The target is an HPt domain-containing protein from Gammaproteobacteria.

Target sequence: MSTTPHLDREILMTLKDVMEGDFMLLVETFINDSSERIRKLHELVPQGDAETIRRAAHSFKGSSSNIGASRLAELCSQIETQALAGNLDVVPQQLTEIEVEFTRVTTLIQEFNSVG

Starting nanobody, numbered sequentially along the chain: DVQLVESGGGLVQPGGSLRLSCVASGFKFSIYQMGWVRQAPGKGLEWVSDIFPDGNTYYADSVKGRFAISRDNAKNTLYLQMNRLKPEDTAVYYCARHSFLGAFGDDGNINIAGQGTQVTVSS

Computed backbone of the complex, before any changes:
Amino acid sequence: MSTTPHLDREILMTLKDVMEGDFMLLVETFINDSSERIRKLHELVPQGDAETIRRAAHSFKGSSSNIGASRLAELCSQIETQALAGNLDVVPQQLTEIEVEFTRVTTLIQEFNSVG
Amino acid sequence: DVQLVESGGGLVQPGGSLRLSCVASGFKFSIYQMGWVRQAPGKGLEWVSDIFPDGNTYYADSVKGRFAISRDNAKNTLYLQMNRLKPEDTAVYYCARHSFLGAFGDDGNINIAGQGTQVTVSS
Repeated sequence: MSTTPHLDREILMTLKDVMEGDFMLLVETFINDSSERIRKLHELVPQGDAETIRRAAHSFKGSSSNIGASRLAELCSQIETQALAGNLDVVPQQLTEIEVEFTRVTTLIQEFNSVG
Repeated sequence: DVQLVESGGGLVQPGGSLRLSCVASGFKFSIYQMGWVRQAPGKGLEWVSDIFPDGNTYYADSVKGRFAISRDNAKNTLYLQMNRLKPEDTAVYYCARHSFLGAFGDDGNINIAGQGTQVTVSS
């Protein structure tokens, strides 16, 4: 049984090498952007617009993958799948999982920057 | 303000090549996912290719193996090398900035600020 990692350090190492001095701006922007995406998803669920939820989850999956937050991306994919099927009853629980995972990702990114 | 200025289009015979450029300003180019979309006459926008800040590239199936996206962060410039062009590649090509690090391909949050550049593939 395979487990998706919380943070793909190879992706972050590549970003740090390529982006040099812009790496911290990228990471800070990701954290702020992700907080806003989570807030928006919480607002969308009671509105019941499954297609808007699907698109938001799809976009969040993309940004998470691109920064190396592979498990966060997987959780977003689960919401995307449920929203595509019109099954919104489980999305609040999935958002709670995303919040926990996002906190873990934030912590791991801070540790990555400390170890260098 | 976000500004994207496309250039490099033109008339080319089938099998020919063109290289498109897009000069960006008004934002920190290096941290954004960038891409190309195109609009054929009478059709909607079609995603062509994306490139990520780390240099990873993605392509629509219709252009894989023929097109190569690249970027030069020092020049705030995005490129699209188009080889083995076909008549169905005829379109206005637009440079696109994604909302921050969006999903590749079908990401409804694409920002298109430029006029585009016309590519016509015809004998």

All structures and binding effects described here are computed predictions, and none has been measured.

## Design 1: F100G and L101T

Binder F100 rests against target L26, T29, F30 and D33, and its backbone hydrogen-bonds to R37. Its neighbour L101 touches target L26 and S63, with backbone hydrogen bonds to S63 and N66.

With F100G and L101T, predicted affinity decreases, and the starting nanobody is kept. The variant cannot be placed reliably, but stripping both large hydrophobic side chains probably leaves the target's nonpolar patch uncovered.

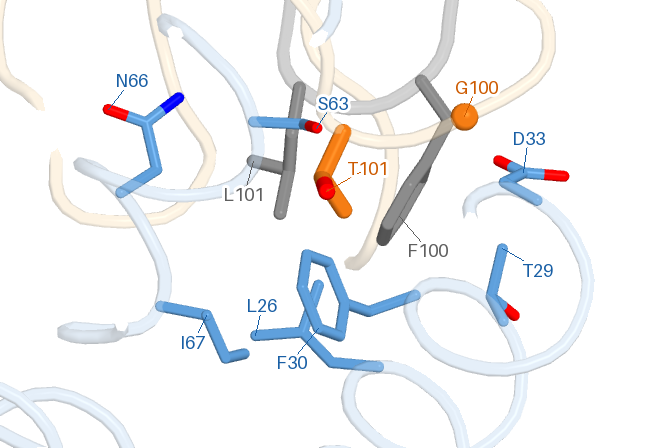
F100G and L101T near target L26, F30, S63 and N66, with old side chains gray, new ones orange and target residues blue. Each close-up shows one of several predicted models, with close polar atoms joined by dashes; some don't hold up in repeat predictions, and the text doesn't count them.

## Design 2: S99G and A103I

S99G removes a serine that grazes target R37 and S59, while A103I enlarges an alanine lying against target H58. The modelled interaction gets weaker, so neither is retained. No dependable binding geometry emerges. Isoleucine may crowd the target helix, or glycine may loosen the binder's loop.

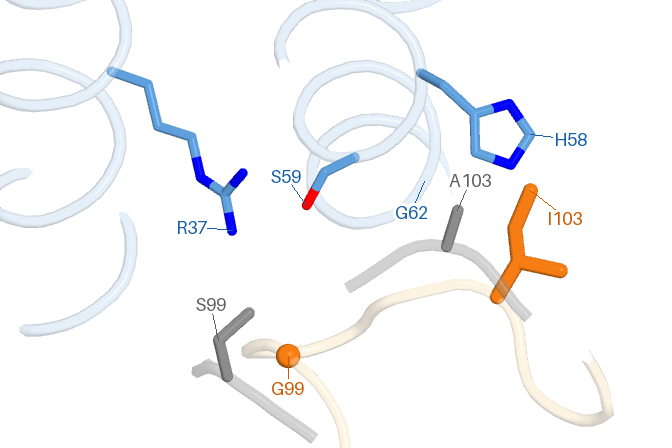
S99G and A103I beside target R37, H58, S59 and G62.

## Design 3: S30R and I31Y

Binder S30 hydrogen-bonds to target D22, and binder I31 nestles among target M19, L25 and L26. Combining S30R with I31Y gives a poorer predicted binder than the start, with an uncertain orientation. Although arginine could in principle pair with D22, these longer side chains may not fit the available space.

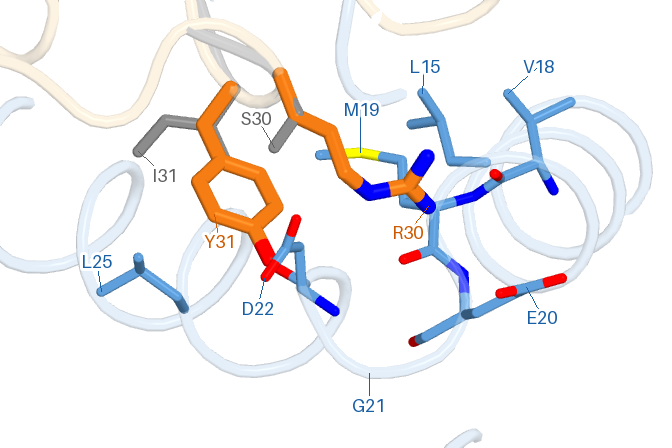
S30R and I31Y, laid onto the earlier design's pose, near target M19, D22 and L25.

## Design 4: D107I and N109D

D107I and N109D replace residues that only brush target S59. Predicted affinity increases, making this the best design so far, and both substitutions carry forward.

Binder D109 now hydrogen-bonds to target S59, while binder I107 has no lasting partner. Moving the carboxylate along the loop plausibly lets it accept a bond from the serine hydroxyl, though either substitution could be responsible.

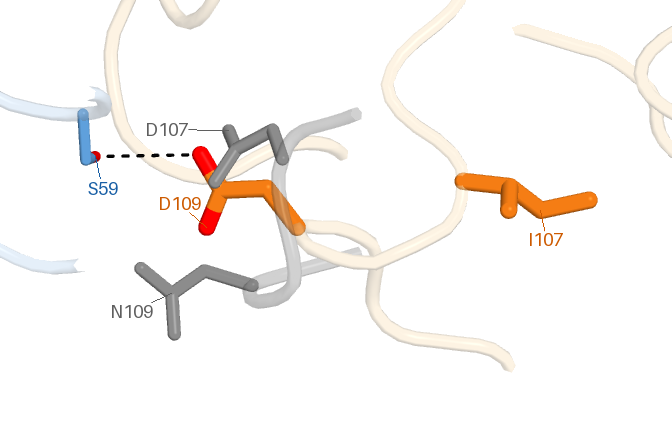
D107I and N109D with target S59.

## Design 5: K28R and I107D

K28R changes a lysine lying along target L25, and I107D restores aspartate at a position without persistent target contact. The result is a large predicted loss against design 4, and the complex cannot be modelled with confidence. Aspartates at binder positions 107 and 109 might repel each other, but arginine's bulkier tip could also contribute.

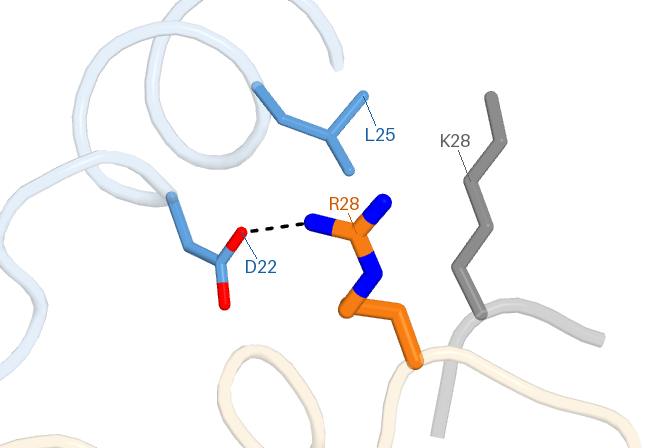
K28R near target D22 and L25.

## Design 6: L101K and A103H

Binder L101 touches target L26, S63 and N66 and forms backbone hydrogen bonds with S63 and N66. Binder A103 skims target H58 and G62.

After L101K and A103H, the modelled interaction gets much weaker, with no trustworthy placement. Burying lysine's charge where leucine sat is probably costly, and histidine may be too large for alanine's site.

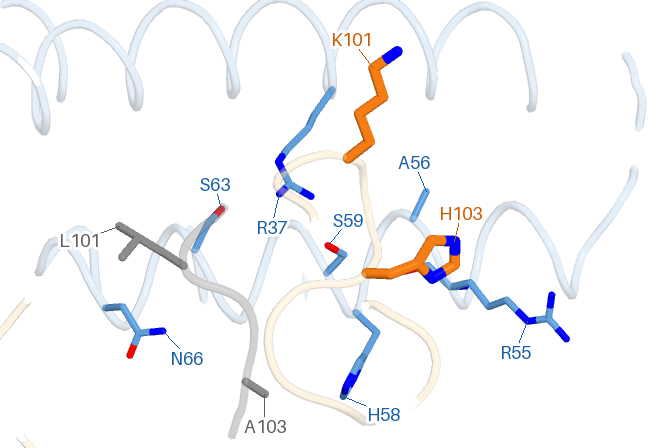
L101K and A103H, laid onto the earlier design's pose, near target R37, H58, S63 and N66.

## Design 7: Q33T and D109I

Q33T alters a glutamine with no regular target partner, and D109I replaces the aspartate bonded to target S59. Predicted affinity decreases, so design 4 stands. Neither new side chain engages the target consistently. Isoleucine's side chain cannot accept a hydrogen bond, which likely matters, although the effect of Q33T cannot be separated.

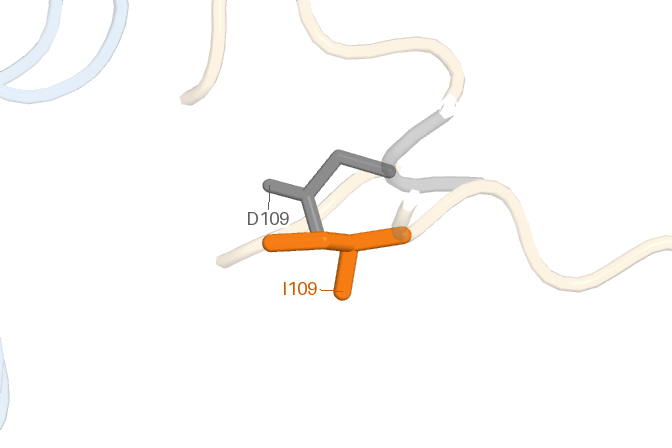
D109I, with the old binder laid onto the new pose and no target residue close enough to draw.

## Design 8: S30Y and F100W

S30Y replaces the serine bonded to target D22. F100W enlarges the ring seated against target L26, T29, F30 and D33. This design is a far poorer predicted binder, and its contacts cannot be assigned reliably. Tryptophan may overfill a site that suits phenylalanine, or tyrosine may be too bulky beside D22.

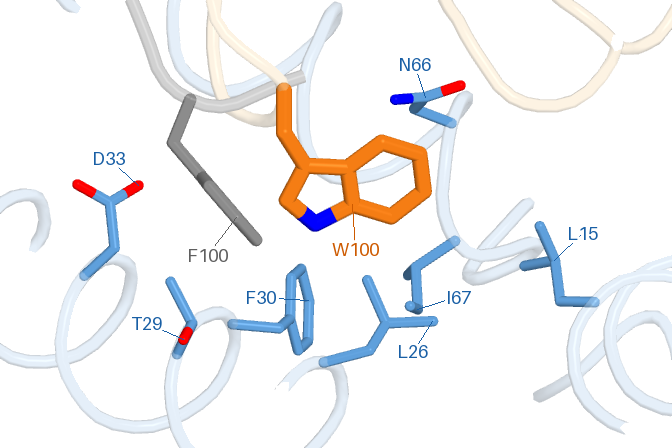
F100W among target L26, T29, F30 and D33.

## Design 9: I31T and S99R

Binder I31 contacts target M19, L25, L26 and T29, while binder S99 hydrogen-bonds to target S59. Together, I31T and S99R bring a predicted loss.

The threonine keeps only target L25 and L26. The arginine forms a salt bridge with target D33 but also presses against positively charged R37. Reduced hydrophobic burial and charge repulsion may outweigh the new ion pair.

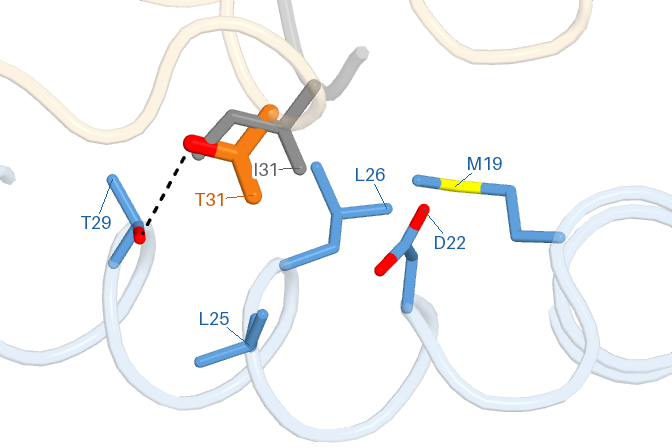
I31T beside target M19, L25, L26 and T29.

## Design 10: S30I and P53V

S30I exchanges the serine bonded to target D22, and P53V exchanges a proline touching target M19. The modelled interaction gets much stronger, and this replaces design 4 as the best design so far.

The isoleucine leans on target D22, and the valine keeps M19. Binder D54 gains contact with target V18, and binder F104 with target N66, while the side chain of binder L101 trades target N66 for I67. Broader nonpolar packing is a plausible explanation, though neither substitution can be credited alone.

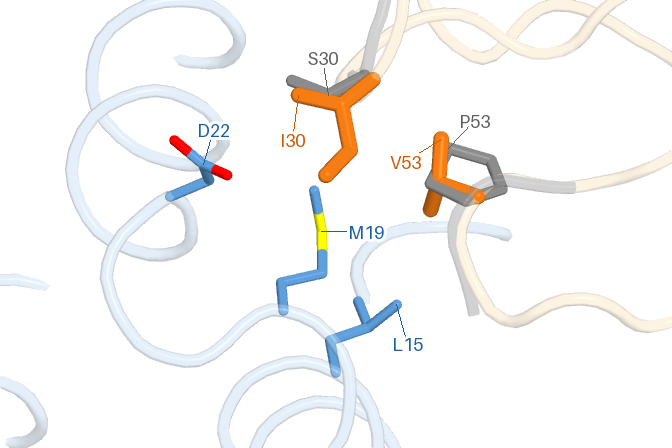
S30I and P53V near target L15, M19 and D22.

## Design 11: D54G and I107D

D54G removes the side chain resting on target V18, while I107D changes one with no stable target contact. Predicted affinity decreases sharply relative to design 10.

The glycine only grazes target L15 and V18, and the aspartate finds no partner. Binder V53 loses target M19, and binder S99 loses its hydrogen bonds to target R37 and S59. I107D also appears in design 5, suggesting that extra negative charge unsettles this loop, but glycine's flexibility may matter too.

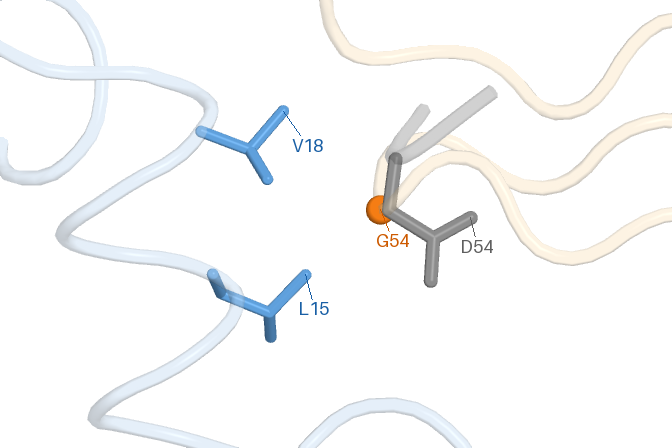
D54G beside target L15 and V18.

## Design 12: V53W and F104H

Binder V53 sits against target M19, and binder F104 against target N66. A large predicted loss follows V53W and F104H. Tryptophan reaches both target L15 and M19, but histidine lets go of N66, and binder D54 separates from target V18. The bulky indole may push its loop out of place, so touching more of the target locally need not help.

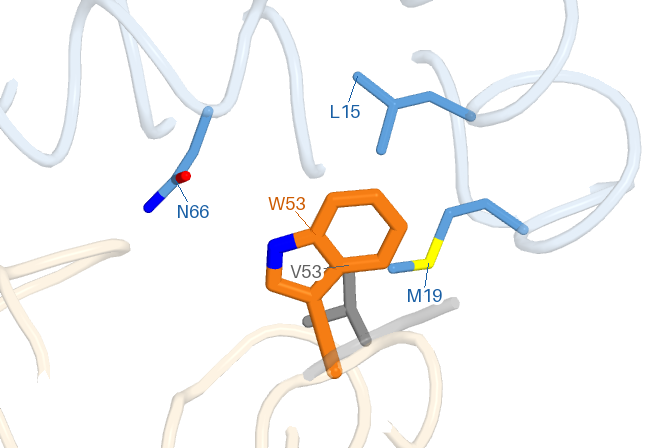
V53W with target L15, M19 and N66.

## Design 13: I31D and D54S

I31D replaces the isoleucine surrounded by target M19, L25, L26 and T29, and D54S shortens the residue on target V18. The pair makes a much poorer predicted binder.

The nanobody adopts a different pose, in which its D31 has no sustained contact and its S54 hydrogen-bonds to target D22. A carboxylate is costly to strip of water, which probably drives it away from the nonpolar patch.

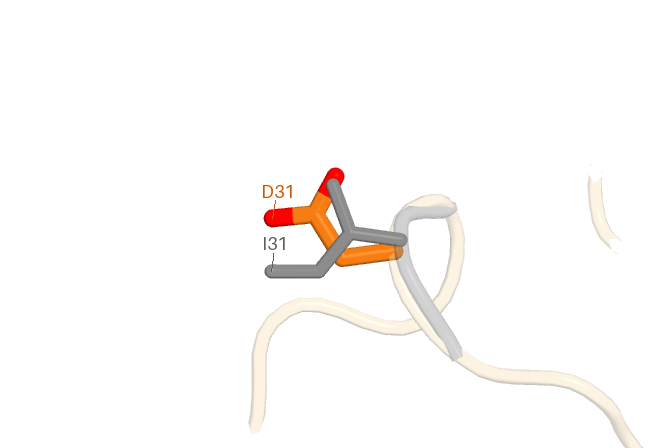
I31D, with the old binder laid onto the new pose and no target residue within drawing distance.

## Design 14: D106N and D109S

Binder D106 hydrogen-bonds to target H58, and binder D109 to target S59. With D106N and D109S, the modelled interaction gets far weaker.

Asparagine only brushes H58, and serine does not hold S59. Binder D54 also loses target V18, and binder S99 its bond to target R37. This polar stretch of helix seems to prefer the charge or reach of aspartate at one or both positions.

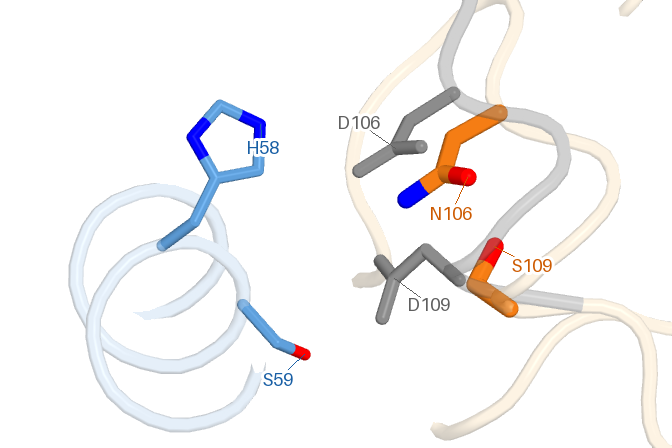
D106N and D109S beside target H58 and S59.

## Design 15: I30T and L101F

I30T changes the isoleucine against target D22, while L101F changes the leucine against target L26, S63 and I67. Predicted affinity decreases greatly.

Threonine hydrogen-bonds to D22. Phenylalanine preserves leucine's contacts and backbone bonds and adds packing against target N66, but binder S99 loses its bonds to target R37 and S59. The ring may displace the loop, though the contacts do not clearly explain so large an effect.

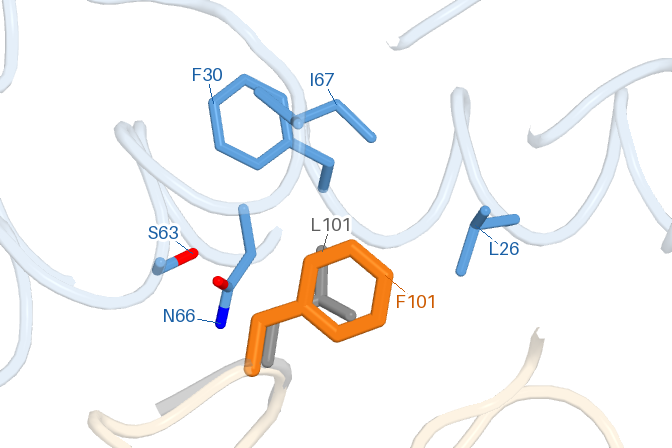
L101F among target L26, F30, S63, N66 and I67.

## Design 16: F52H and F104I

F52H and F104I replace phenylalanines that both lie against target N66. The outcome is a predicted loss. Histidine stays on N66, which the side chain of binder L101 now also touches, but isoleucine makes no lasting contact and binder D54 leaves target V18. Flat phenyl rings may cover the asparagine's amide better than these replacements do.

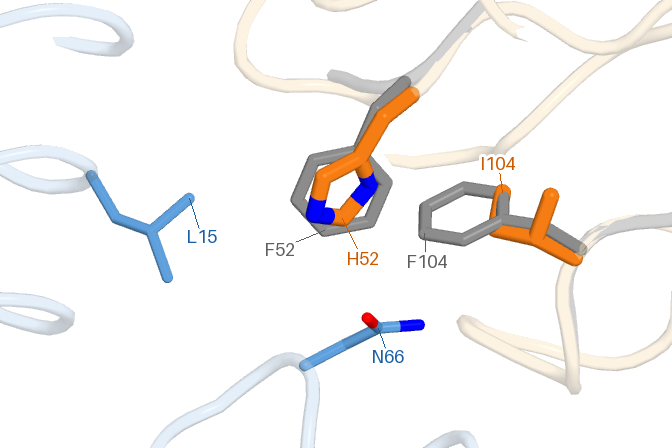
F52H and F104I near target L15 and N66.

## Design 17: I30T and S99R

Binder I30 touches target D22, and binder S99 hydrogen-bonds to target R37 and S59. I30T with S99R yields a poorer predicted binder, leaving design 10 in place.

Threonine bonds to D22, and arginine again pairs with target D33 while crowding R37. Binder D54 loses target V18. As in design 9, the neighbouring positive charge may cancel the salt bridge's benefit.

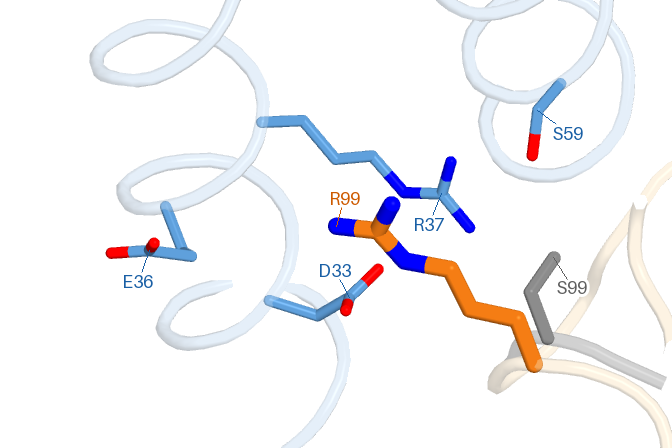
S99R near target D33, E36, R37 and S59.

## Design 18: V53P and D54G

V53P restores proline where valine meets target M19, and D54G removes the side chain on target V18. Predicted affinity increases, and both substitutions enter the best design so far.

Proline lightly touches target L15, V18 and M19, and glycine skims T14 and L15. Binder K28 gains packing against target D22, and binder I30 against target M19. Target R37 now bonds to the backbone of binder L101 instead of F100, while binder S99 loses its hydrogen bonds.

Proline followed by glycine often favors a tight turn, which may let neighbouring loops settle closer. D54G also appears in design 11, so its effect either depends on context or is outweighed by the accompanying substitution.

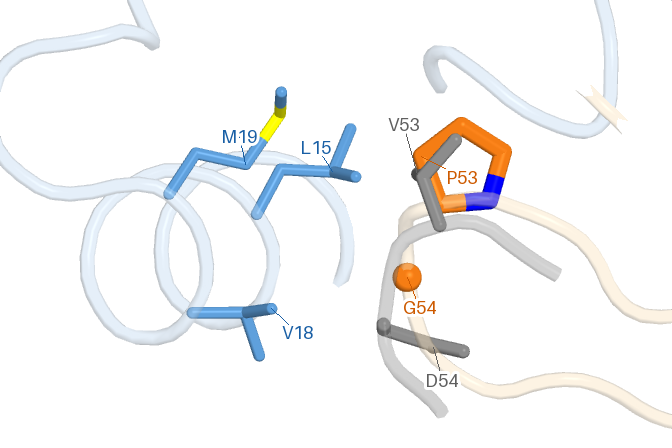
V53P and D54G beside target L15, V18 and M19.

## Design 19: N56L and F100G

N56L changes a residue in glancing contact with target N66, and F100G removes the ring against target L26, T29, F30 and D33. The modelled interaction gets much weaker, and neither is kept.

Leucine finds no consistent partner, and glycine merely grazes D33. Binder F52 and P53 gain nonpolar contacts, but binder I31 loses target L26 and T29, and binder L101 no longer rests on target S63. As design 1 also suggests, F100 probably anchors its neighbours.

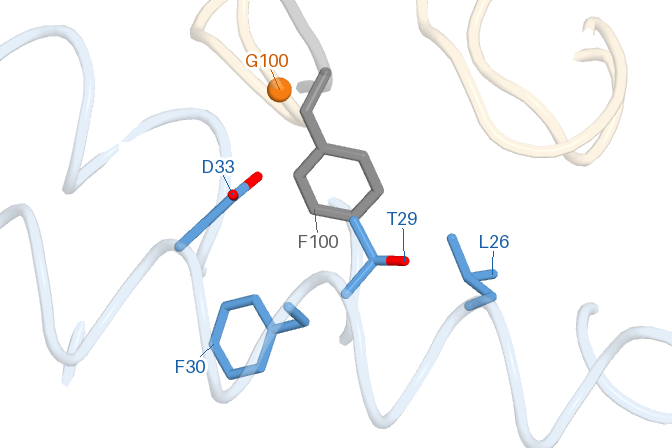
F100G with target L26, T29, F30 and D33.

## The best design and what the predictions favor

Design 18 is the best overall and a far better predicted binder than the start, with a confidently modelled interface. It carries S30I, D54G, D107I and N109D.

Final sequence: DVQLVESGGGLVQPGGSLRLSCVASGFKFIIYQMGWVRQAPGKGLEWVSDIFPGGNTYYADSVKGRFAISRDNAKNTLYLQMNRLKPEDTAVYYCARHSFLGAFGDIGDINIAGQGTQVTVSS

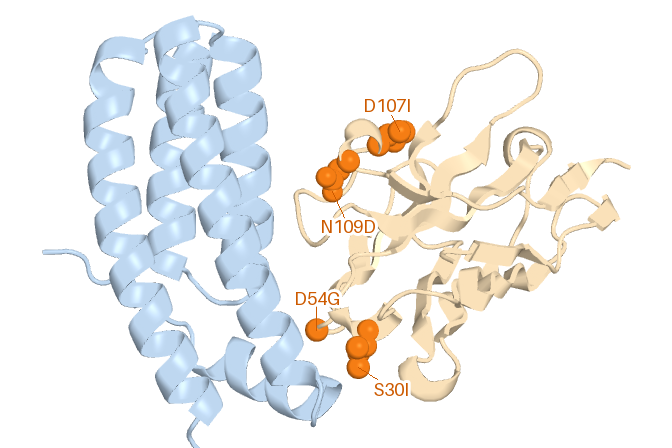
The whole final complex, with the target pale blue, the binder pale orange and side chains that differ from the start as orange spheres.

The predictions favor a closely fitted hydrophobic centre: binder I31 against target M19, L25, L26 and T29, binder F100 against target L26, T29, F30 and D33, and binder L101 against target S63, with its backbone bonded to R37. Around it, binder K28 forms a salt bridge with target D22, binder I30 covers target M19 and D22, aromatic binder F52 meets target N66, and small binder A103 fits against target H58.

Elsewhere in the binder, they favor proline and glycine at 53 and 54, isoleucine over aspartate at 107, and aspartates at 106 and 109, which bond to target H58 and S59 in intermediate designs.

Because substitutions come in pairs, single-position preferences remain inferences. Still, the predictions argue against polar or charged side chains at binder positions 31 and 101, larger aromatics at 31, 53, 100 and 101, added bulk at 103, arginine at 99, and removal of the F100 ring.